PezA is the antitoxin of a bacterial toxin–antitoxin pair, and the sequence used here may represent only one of its domains. The site considered is a largely helical surface, with a few loop residues, that mixes charged and nonpolar side chains.

The target sequence is: MNERLKQLRKELNMKQGDFATALSISQGHLSDIENNRKEVSDRVISICSLKFNVNEEWLRTGNGEMFNPMSEDEELDLYVGRISGGADEFKKNLIKTLCKLSEDEWDVLKKIISEMK

The binder is a nanobody of 124 residues, starting from: QVQLQESGGGLVQAGDSLRLSCAASGRTFGIGAMGWFRQAPGKEREFVAGISLFLGTTHYADFVKGRFTISRDNVKNTVYLQMNSLKPEDTAVYYCAAAYFSPGLRREEAIAYWGQGTQVTVSS

This is the structural model for those sequences.
């Protein structure tokens, strides 16, 4: 379980401090968990499920997928959120640029992409 | 981290309109949705409206019944709640909220960041 919690943090591309804040624990407490000095509480597991859509069965046992099933729209919103909050300036700038395109610019882009078959 | 600042609350008469604003600043890592909760005196805080930050998909509590409209300005990182046909039962502190996962916005326990709240008072 502890190793899977660390794996989750890395998948979310979060630093220990930011992840600890999201779990409502101290960074020292999260460090102790990641170094197998403290157990993952049921409260922490519940917060992971509620705030990040984590599959509790996967977190507890490793069975199944890391995240619960979600719609395409929900997945898109989650992915964009991860990019906009992450450290990758290229990805952030790309998403920001795409969000600012006019409808005419979108139409040009759609045509270009459709011709790349 | 993320700071949420509400504005636009106040005292109004039944039937009036108000527009609430919430500006997000700081590191918005992983935020997928923003929206509004409210808490009336002696009641639990309840979901009012939410909007996803990429697709702009909106969700409303049943008690809204088309009277409120949530919108966003992606350039200003601001969401708005237009409240029309206000009733005395709409009197509450209105809180801006942000969530990592859009469906989580509907549940208080899943909220990542809260504003300090703005009072809306509707007199009869």
């Amino acid at each position: 379980m502890n190793e899977r919690l660390k794996q989750l943090r890395k998948e979310l591309n979060m630093k220990q401090g930011d992840f600890a804040t999201a779990l409502s624990i101290s960074q020292g407490h999260l460090s102790d968990i990641e170094n197998n000095r403290k157990e993952v509480s049921d409260r922490v597991i519940s917060i992971c499920s509620l705030k990040f859509n984590v599959n509790e069965e996967w977190l507890r046992t490793g069975n199944g997928e890391m995240f619960n099933p979600m719609s395409e729209d929900e997945e898109l919103d989650l992915y964009v959120g991860r990019i906009s909050g992450g450290a990758d300036e290229f990805k952030k700038n790309l998403i920001k640029t795409l969000c600012k395109l006019s409808e005419d610019e979108w139409d040009v882009l759609k045509k270009i992409i459709s011709e790349m078959k | 981290q993320v700071q949420l600042q509400e504005s636009g609350g106040g005292l109004v008469q039944a039937g009036d309109s108000l527009r609430l604003s919430c500006a997000a600043s700081g590191r918005t890592f992983g935020i997928g949705a923003m929206g509004w909760f409210r808490q009336a005196p002696g009641k639990e805080r309840e979901f009012v409206a939410g909007i996803s930050l990429f697709l702009g998909t909106t969700h409303y509590a049943d008690f809204v019944k088309g009277r409120f409209t949530i919108s966003r300005d992606n350039v200003k990182n601001t969401v708005y709640l237009q409240m029309n046909s206000l009733k005395p039962e709409d009197t509450a502190v209105y809180y801006c909220a942000a969530a990592y996962f859009s469906p989580g916005l509907r549940r208080e326990e899943a909220i990542a960041y809260w504003g300090q709240g703005t009072q809306v008072t509707v007199s009869s």

Residues are numbered sequentially along each chain, without an antibody numbering scheme. Nothing here rests on a binding measurement, as every structure and effect is computed. Each step changes the template, meaning the best design so far, and is compared with it. The starting design has no reliable placement on PezA.

The first step, F29S+F54L+L55N+A112P, touches all three binding loops, CDR1 to CDR3, at residues with no assignable contacts. The combination is predicted to be harmful. The variant also fails to settle on the target, so contacts cannot explain the loss.

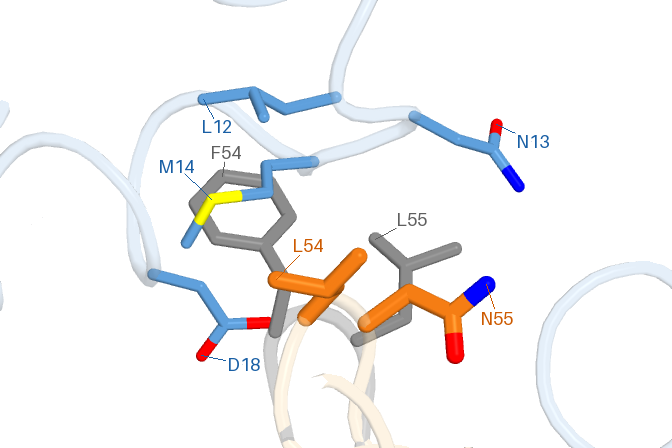
F54L and L55N near target Leu12, Asn13, Met14 and Asp18, with the old binder laid onto the new pose; in close-ups, old side chains are gray, new ones orange and target residues blue. The close-ups each come from a single predicted structure, whose polar contacts are dashed; the discussion ignores those that don't recur across predictions.

F54L is next made alone, exchanging a CDR2 aromatic ring with no known partner for a smaller branched side chain. This too is predicted to be harmful. Placement remains uncertain, and no structural reason can be given.

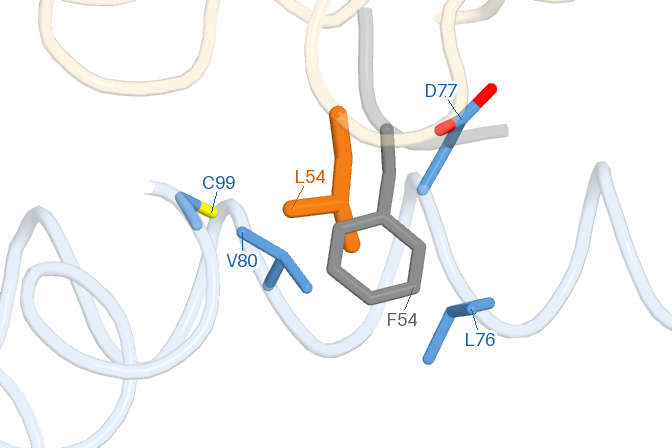
F54L beside target Leu76, Asp77, Val80 and Cys99.

S52N replaces a small CDR2 hydroxyl, likewise without defined contacts, with a larger amide. The predicted effect is harmful. With neither design reliably docked, the cause is unclear, and the starting design remains the template.

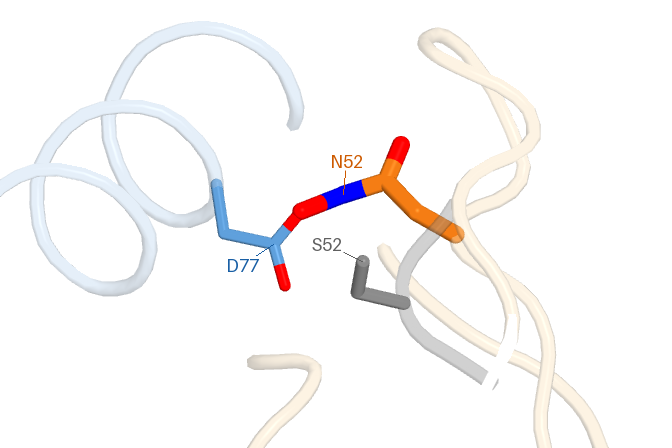
S52N beside target Asp77.

G30N+T57L+F101I+G104P alters residues in all three loops, none with an established partner. The step is predicted to be helpful and becomes the template. The nanobody now has a defined position. Its Asn30 lies against target Met14 and Asp18, hydrogen bonding to the latter, and its Leu57 rests on Asp73 and Glu74. In CDR3, Ile101 packs against target Phe52, Asn53 and Leu78, while Pro104 grazes Leu50 and Lys51. Added nonpolar contact and the replacement of flexible glycines may both contribute, but no single change can be credited.

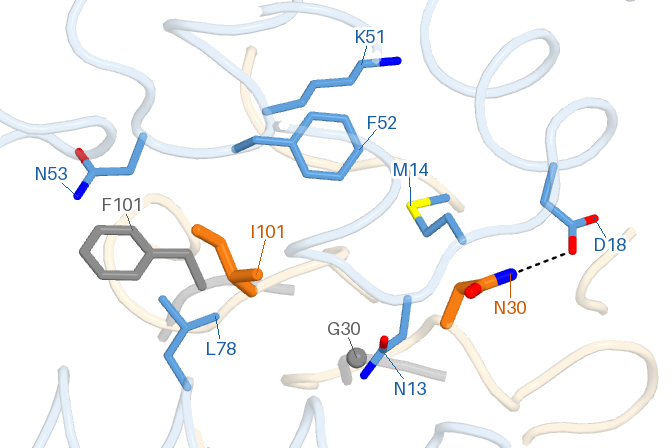
F101I and G30N with target Asn13, Met14, Asp18, Lys51, Phe52, Asn53 and Leu78.

The next step is L55I+L57E+P104S+I111Y. Binder Leu55 packs against target Leu76 and Asp77 and makes a backbone hydrogen bond to Asp77, Leu57 covers Asp73 and Glu74, and Pro104 and Ile111 lightly touch the area around Lys51. The set is predicted to be very harmful. The defined position is lost. A glutamate facing acidic target residues is a plausible cause, though the other changes may share the blame.

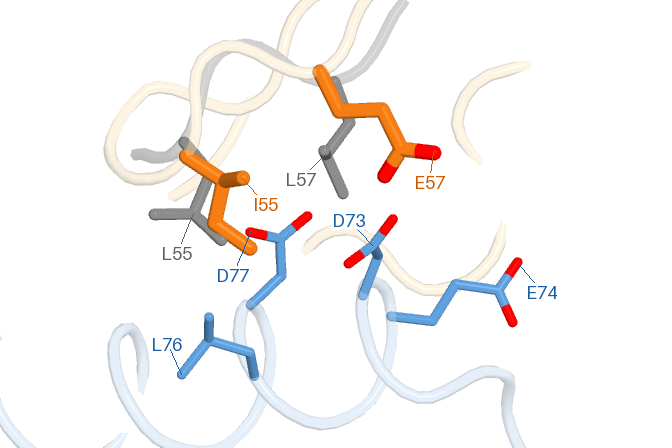
L55I and L57E with target Asp73, Glu74, Leu76 and Asp77.

F54G removes the CDR2 ring, which in this template lies on target Asp77 and Gly81. The change is predicted to be harmless, with no clear gain, and is not carried forward. Gly54 makes a backbone hydrogen bond to Asp77, while binder Leu55 gains packing on Val80, Leu57 on Asp77 and Gln1 on Thr21. These adjustments may compensate for the missing ring.

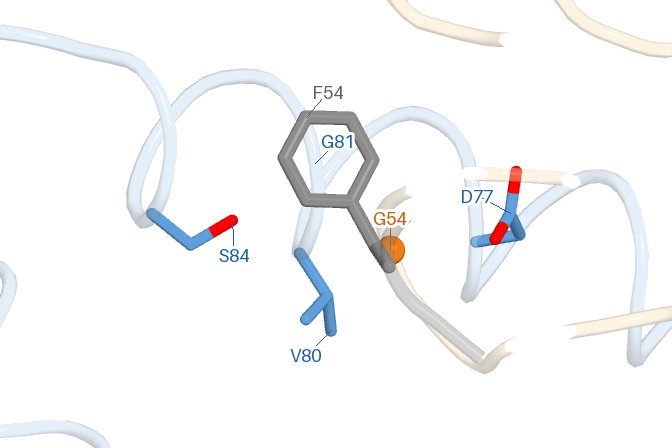
F54G with target Asp77, Val80, Gly81 and Ser84.

In R27H+N30Y+G56Y+A110Y, the outgoing Arg27 forms a salt bridge with target Asp18, and Asn30 contacts both Asp18 and Met14. Binder Gly56 only brushes Asp77, as Ala110 does Leu50 and Lys51. Together the changes are predicted to be harmful. No dependable pose remains, perhaps because Asp18 loses its polar partners, or because tyrosines crowd places that held small residues.

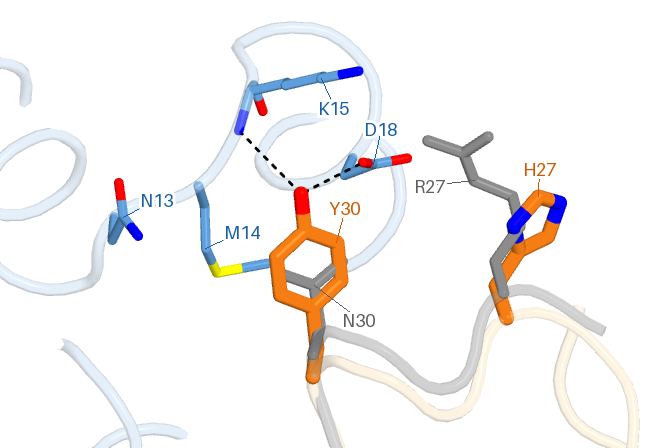
N30Y and R27H with target Asn13, Met14, Lys15 and Asp18.

A110G+I111V shortens neighbouring CDR3 residues, the first in light contact with target Leu50 and Lys51 and the second with Lys51. The pair is predicted to be helpful and enters the template. Gly110 keeps its slight contact, Val111 gains a backbone hydrogen bond to Lys51, and binder Pro104 now packs against Lys51 and Asn53. Less bulk probably lets the loop sit closer, although the two changes are not tested separately.

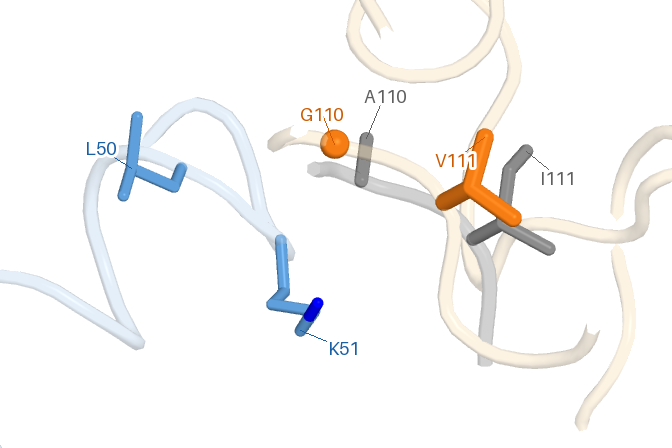
A110G and I111V with target Leu50 and Lys51.

S102Y places an aromatic ring in CDR3, where the serine scarcely reaches target Glu74. This change is predicted to be helpful, and the template takes it up. Tyr102 packs against Glu74, and the adjacent binder Pro103 gains contact with Met70. The ring likely covers surface that serine cannot, since even a charged side chain such as glutamate has a nonpolar stem to pack against.

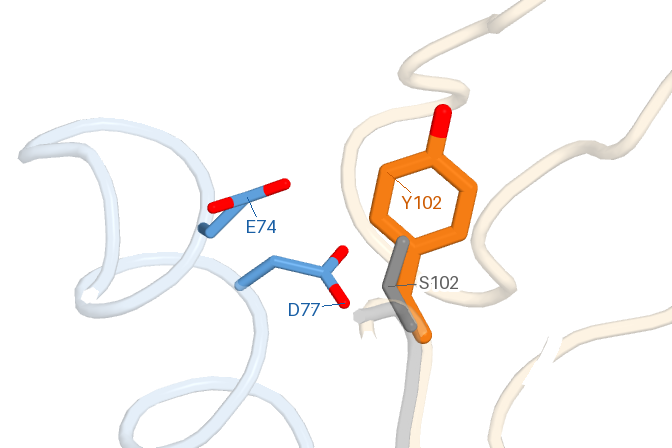
S102Y with target Glu74 and Asp77.

R27K+Y100M+I101A+G110F involves the salt bridge from Arg27 to target Asp18, along with part of CDR3. Binder Tyr100 packs against Ala22, Lys51 and Phe52 and has a backbone hydrogen bond to Arg82, Ile101 lies on Phe52 and Leu78, and Gly110 skims Leu50 and Lys51. The predicted result is very harmful. The variant has no reliable placement. Weakened packing around target Phe52 could account for this, as could a large ring at binder position 110.

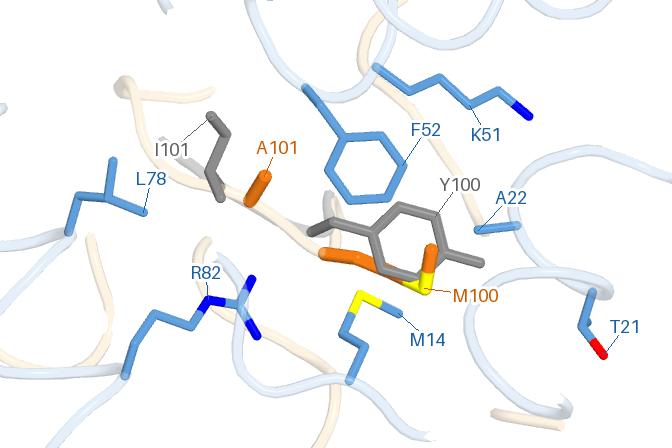
Y100M and I101A, with the variant laid onto the earlier design's pose, among target Met14, Thr21, Ala22, Lys51, Phe52, Leu78 and Arg82.

N30G+L57R+P104G+E108A replaces Asn30, which contacts target Met14 and Asp18, Leu57, which rests on Asp73 and Glu74, and Pro104, which packs against Lys51 and Asn53. Binder Glu108 has no lasting partner. This step is predicted to be very harmful. Docking again becomes uncertain, possibly because the glycines give up contacts and loosen their loops. The part played by the arginine cannot be separated out.

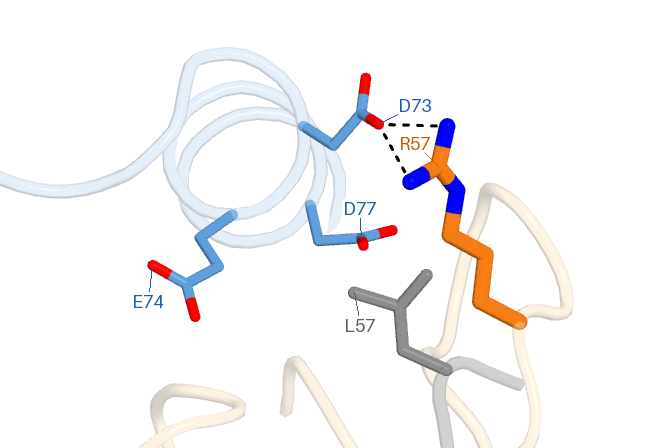
L57R with target Asp73, Glu74 and Asp77.

Then comes L55F+L57T+I101M+E109G. Beforehand, binder Leu55 sits on target Leu76 and Asp77, Leu57 on Asp73 and Glu74, Ile101 on Phe52 and Leu78, and Glu109 on Leu50. The combination is predicted to be very harmful, although the nanobody stays docked. Phe55 keeps the old contacts and adds Val80, Met101 adds Asn53 and Phe67, and binder Phe54 reaches Ser84. However, Thr57 only grazes Asp73, and Gly109 only brushes Leu50 and Lys51. These losses may outweigh the gains, or the new side chains may fit poorly despite touching more residues.

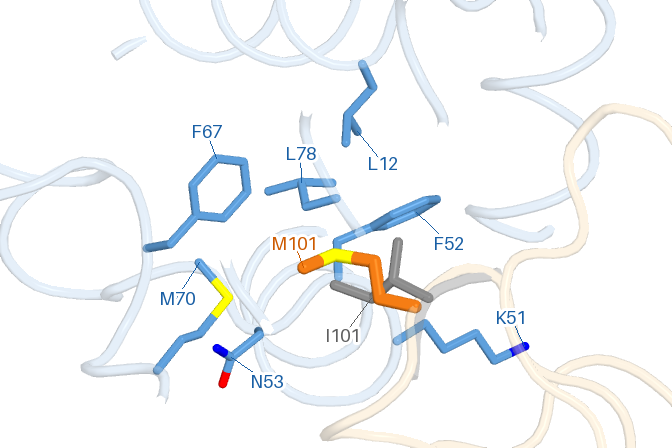
I101M with target Leu12, Lys51, Phe52, Asn53, Phe67, Met70 and Leu78.

E108P changes a CDR3 residue that makes no persistent contact with PezA. It is predicted to be harmless but brings no clear benefit, so the template keeps its glutamate. The proline also stays clear of the target, which probably explains the tolerance.

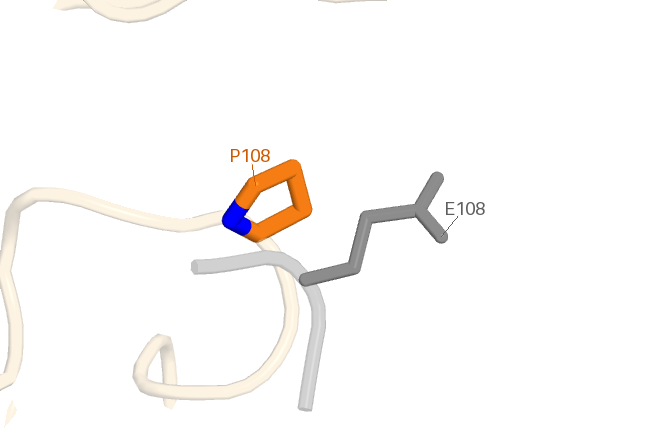
E108P, with no target residue close enough to be drawn.

R27E+L55R reverses the charge that pairs with target Asp18 and replaces the leucine lying on Leu76 and Asp77. The pair is predicted to be harmful. Glu27 now puts a negative charge near Asp18. Arg55 retains the leucine's contacts and adds a salt bridge to Asp73 and a hydrogen bond to that residue's backbone, but binder Phe54 loses its backbone hydrogen bond to Asp77. Repulsion at Asp18 is a likely cost, while the arginine's own effect remains unresolved.

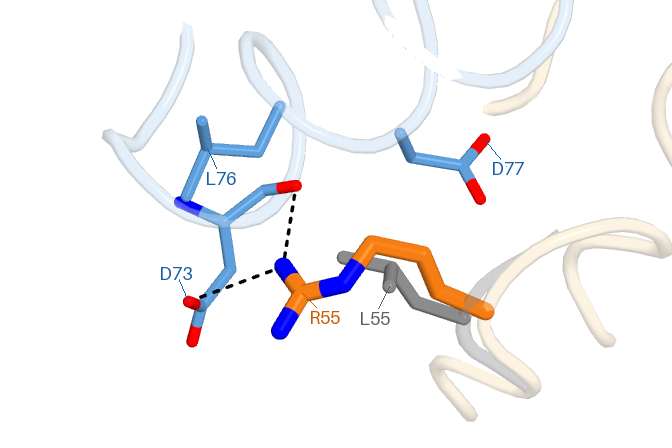
L55R with target Asp73, Leu76 and Asp77.

P103A+R106Q+G110L+Y113T falls entirely within CDR3. Binder Pro103 packs against target Met70 and Glu74, Arg106 forms a salt bridge with Glu74, Gly110 lightly touches Leu50 and Lys51, and Tyr113 has no regular contact. Their joint replacement is predicted to be very harmful. The model no longer places the nanobody with confidence. A looser hold on Glu74 may be responsible, perhaps together with added bulk at binder position 110.

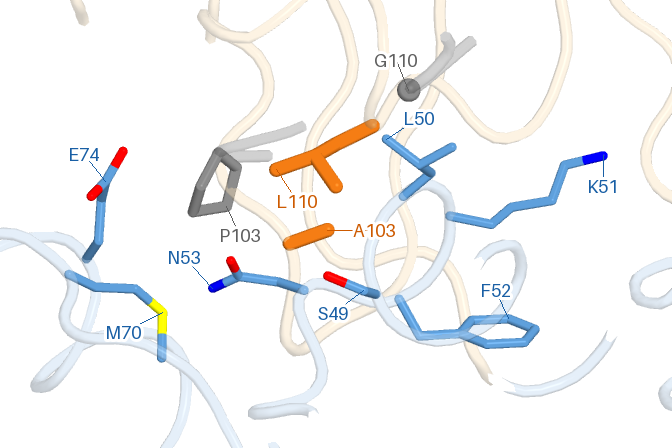
G110L and P103A with target Ser49, Leu50, Lys51, Phe52, Asn53, Met70 and Glu74.

L57N substitutes a polar amide for the CDR2 leucine that covers target Asp73 and Glu74. On its own, the change is predicted to be harmful. Asn57 hydrogen bonds to the backbone of Asp73, but the leucine's packing disappears, as does the backbone hydrogen bond from binder Phe54 to Asp77. The new bond apparently does not repay these losses.

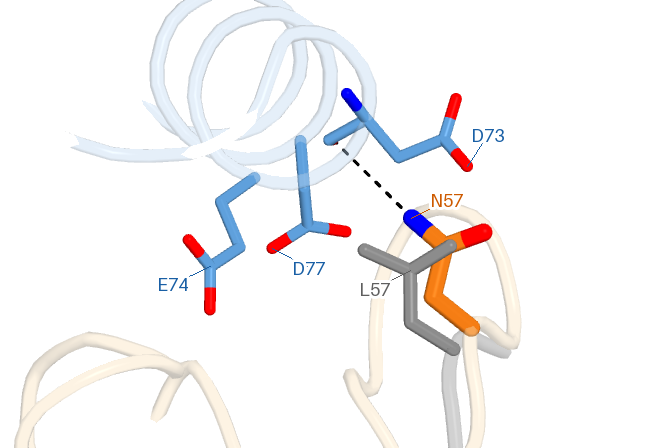
L57N with target Asp73, Glu74 and Asp77.

L57K puts a positive charge in place of the same leucine on target Asp73 and Glu74. It is predicted to be very harmful. Lys57 packs against Asp73 and forms a salt bridge with it, yet neither it nor binder Tyr102 packs against Glu74. Given that asparagine also does worse here, the position seems to reward nonpolar coverage of both acidic residues more than polar pairing with one.

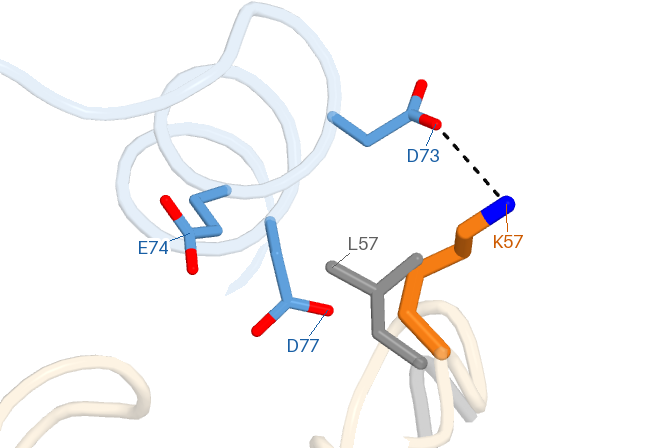
L57K with target Asp73, Glu74 and Asp77.

The best design overall is therefore the template carrying G30N+T57L+F101I+S102Y+G104P+A110G+I111V. It is predicted to be far better than the start, with an interface modelled at moderate confidence.

Its sequence is: QVQLQESGGGLVQAGDSLRLSCAASGRTFNIGAMGWFRQAPGKEREFVAGISLFLGLTHYADFVKGRFTISRDNVKNTVYLQMNSLKPEDTAVYYCAAAYIYPPLRREEGVAYWGQGTQVTVSS

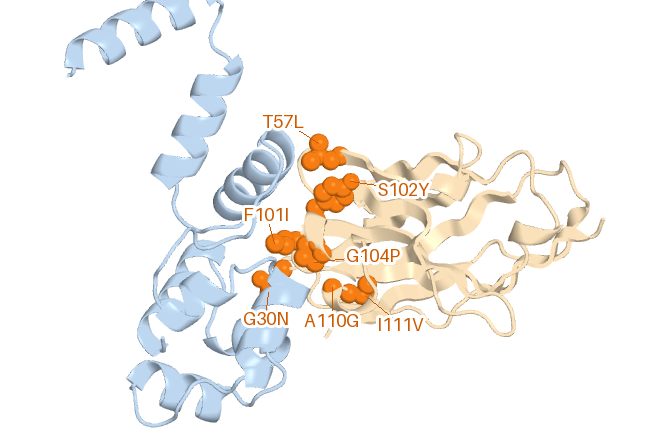
The whole final complex, with the target pale blue, the binder pale orange and side chains that differ from the start as orange spheres.

The predictions favor a binder whose CDR3 presents aromatic and aliphatic side chains, Tyr100 and Ile101, to target Phe52 and its neighbours Ala22, Lys51 and Leu78. Binder Pro103 and Pro104 extend this packing to Met70, Lys51 and Asn53, and small residues at 110 and 111 appear to let the loop approach Lys51. At target Asp18, the favored partners are a positive Arg27 and a hydrogen-bonding Asn30. Most of these preferences rest on grouped changes and are correspondingly tentative.

The clearest evidence concerns the acidic helix of PezA, where single changes favor a ring at binder position 102 against Glu74 and leucine at 57 across Asp73 and Glu74. Binder Arg106 supplies a salt bridge to Glu74, Leu55 packs against Leu76 and Asp77, and Ser52 and the CDR2 backbone hydrogen bond to Asp77. The ring at binder position 54 appears dispensable once the nanobody is docked, and position 108 tolerates proline. The predictions argue against polar or charged replacements for Leu57, even when they form a new bond, and, less firmly, against a negative charge facing Asp18, bulk at 110 or reduced packing on Phe52.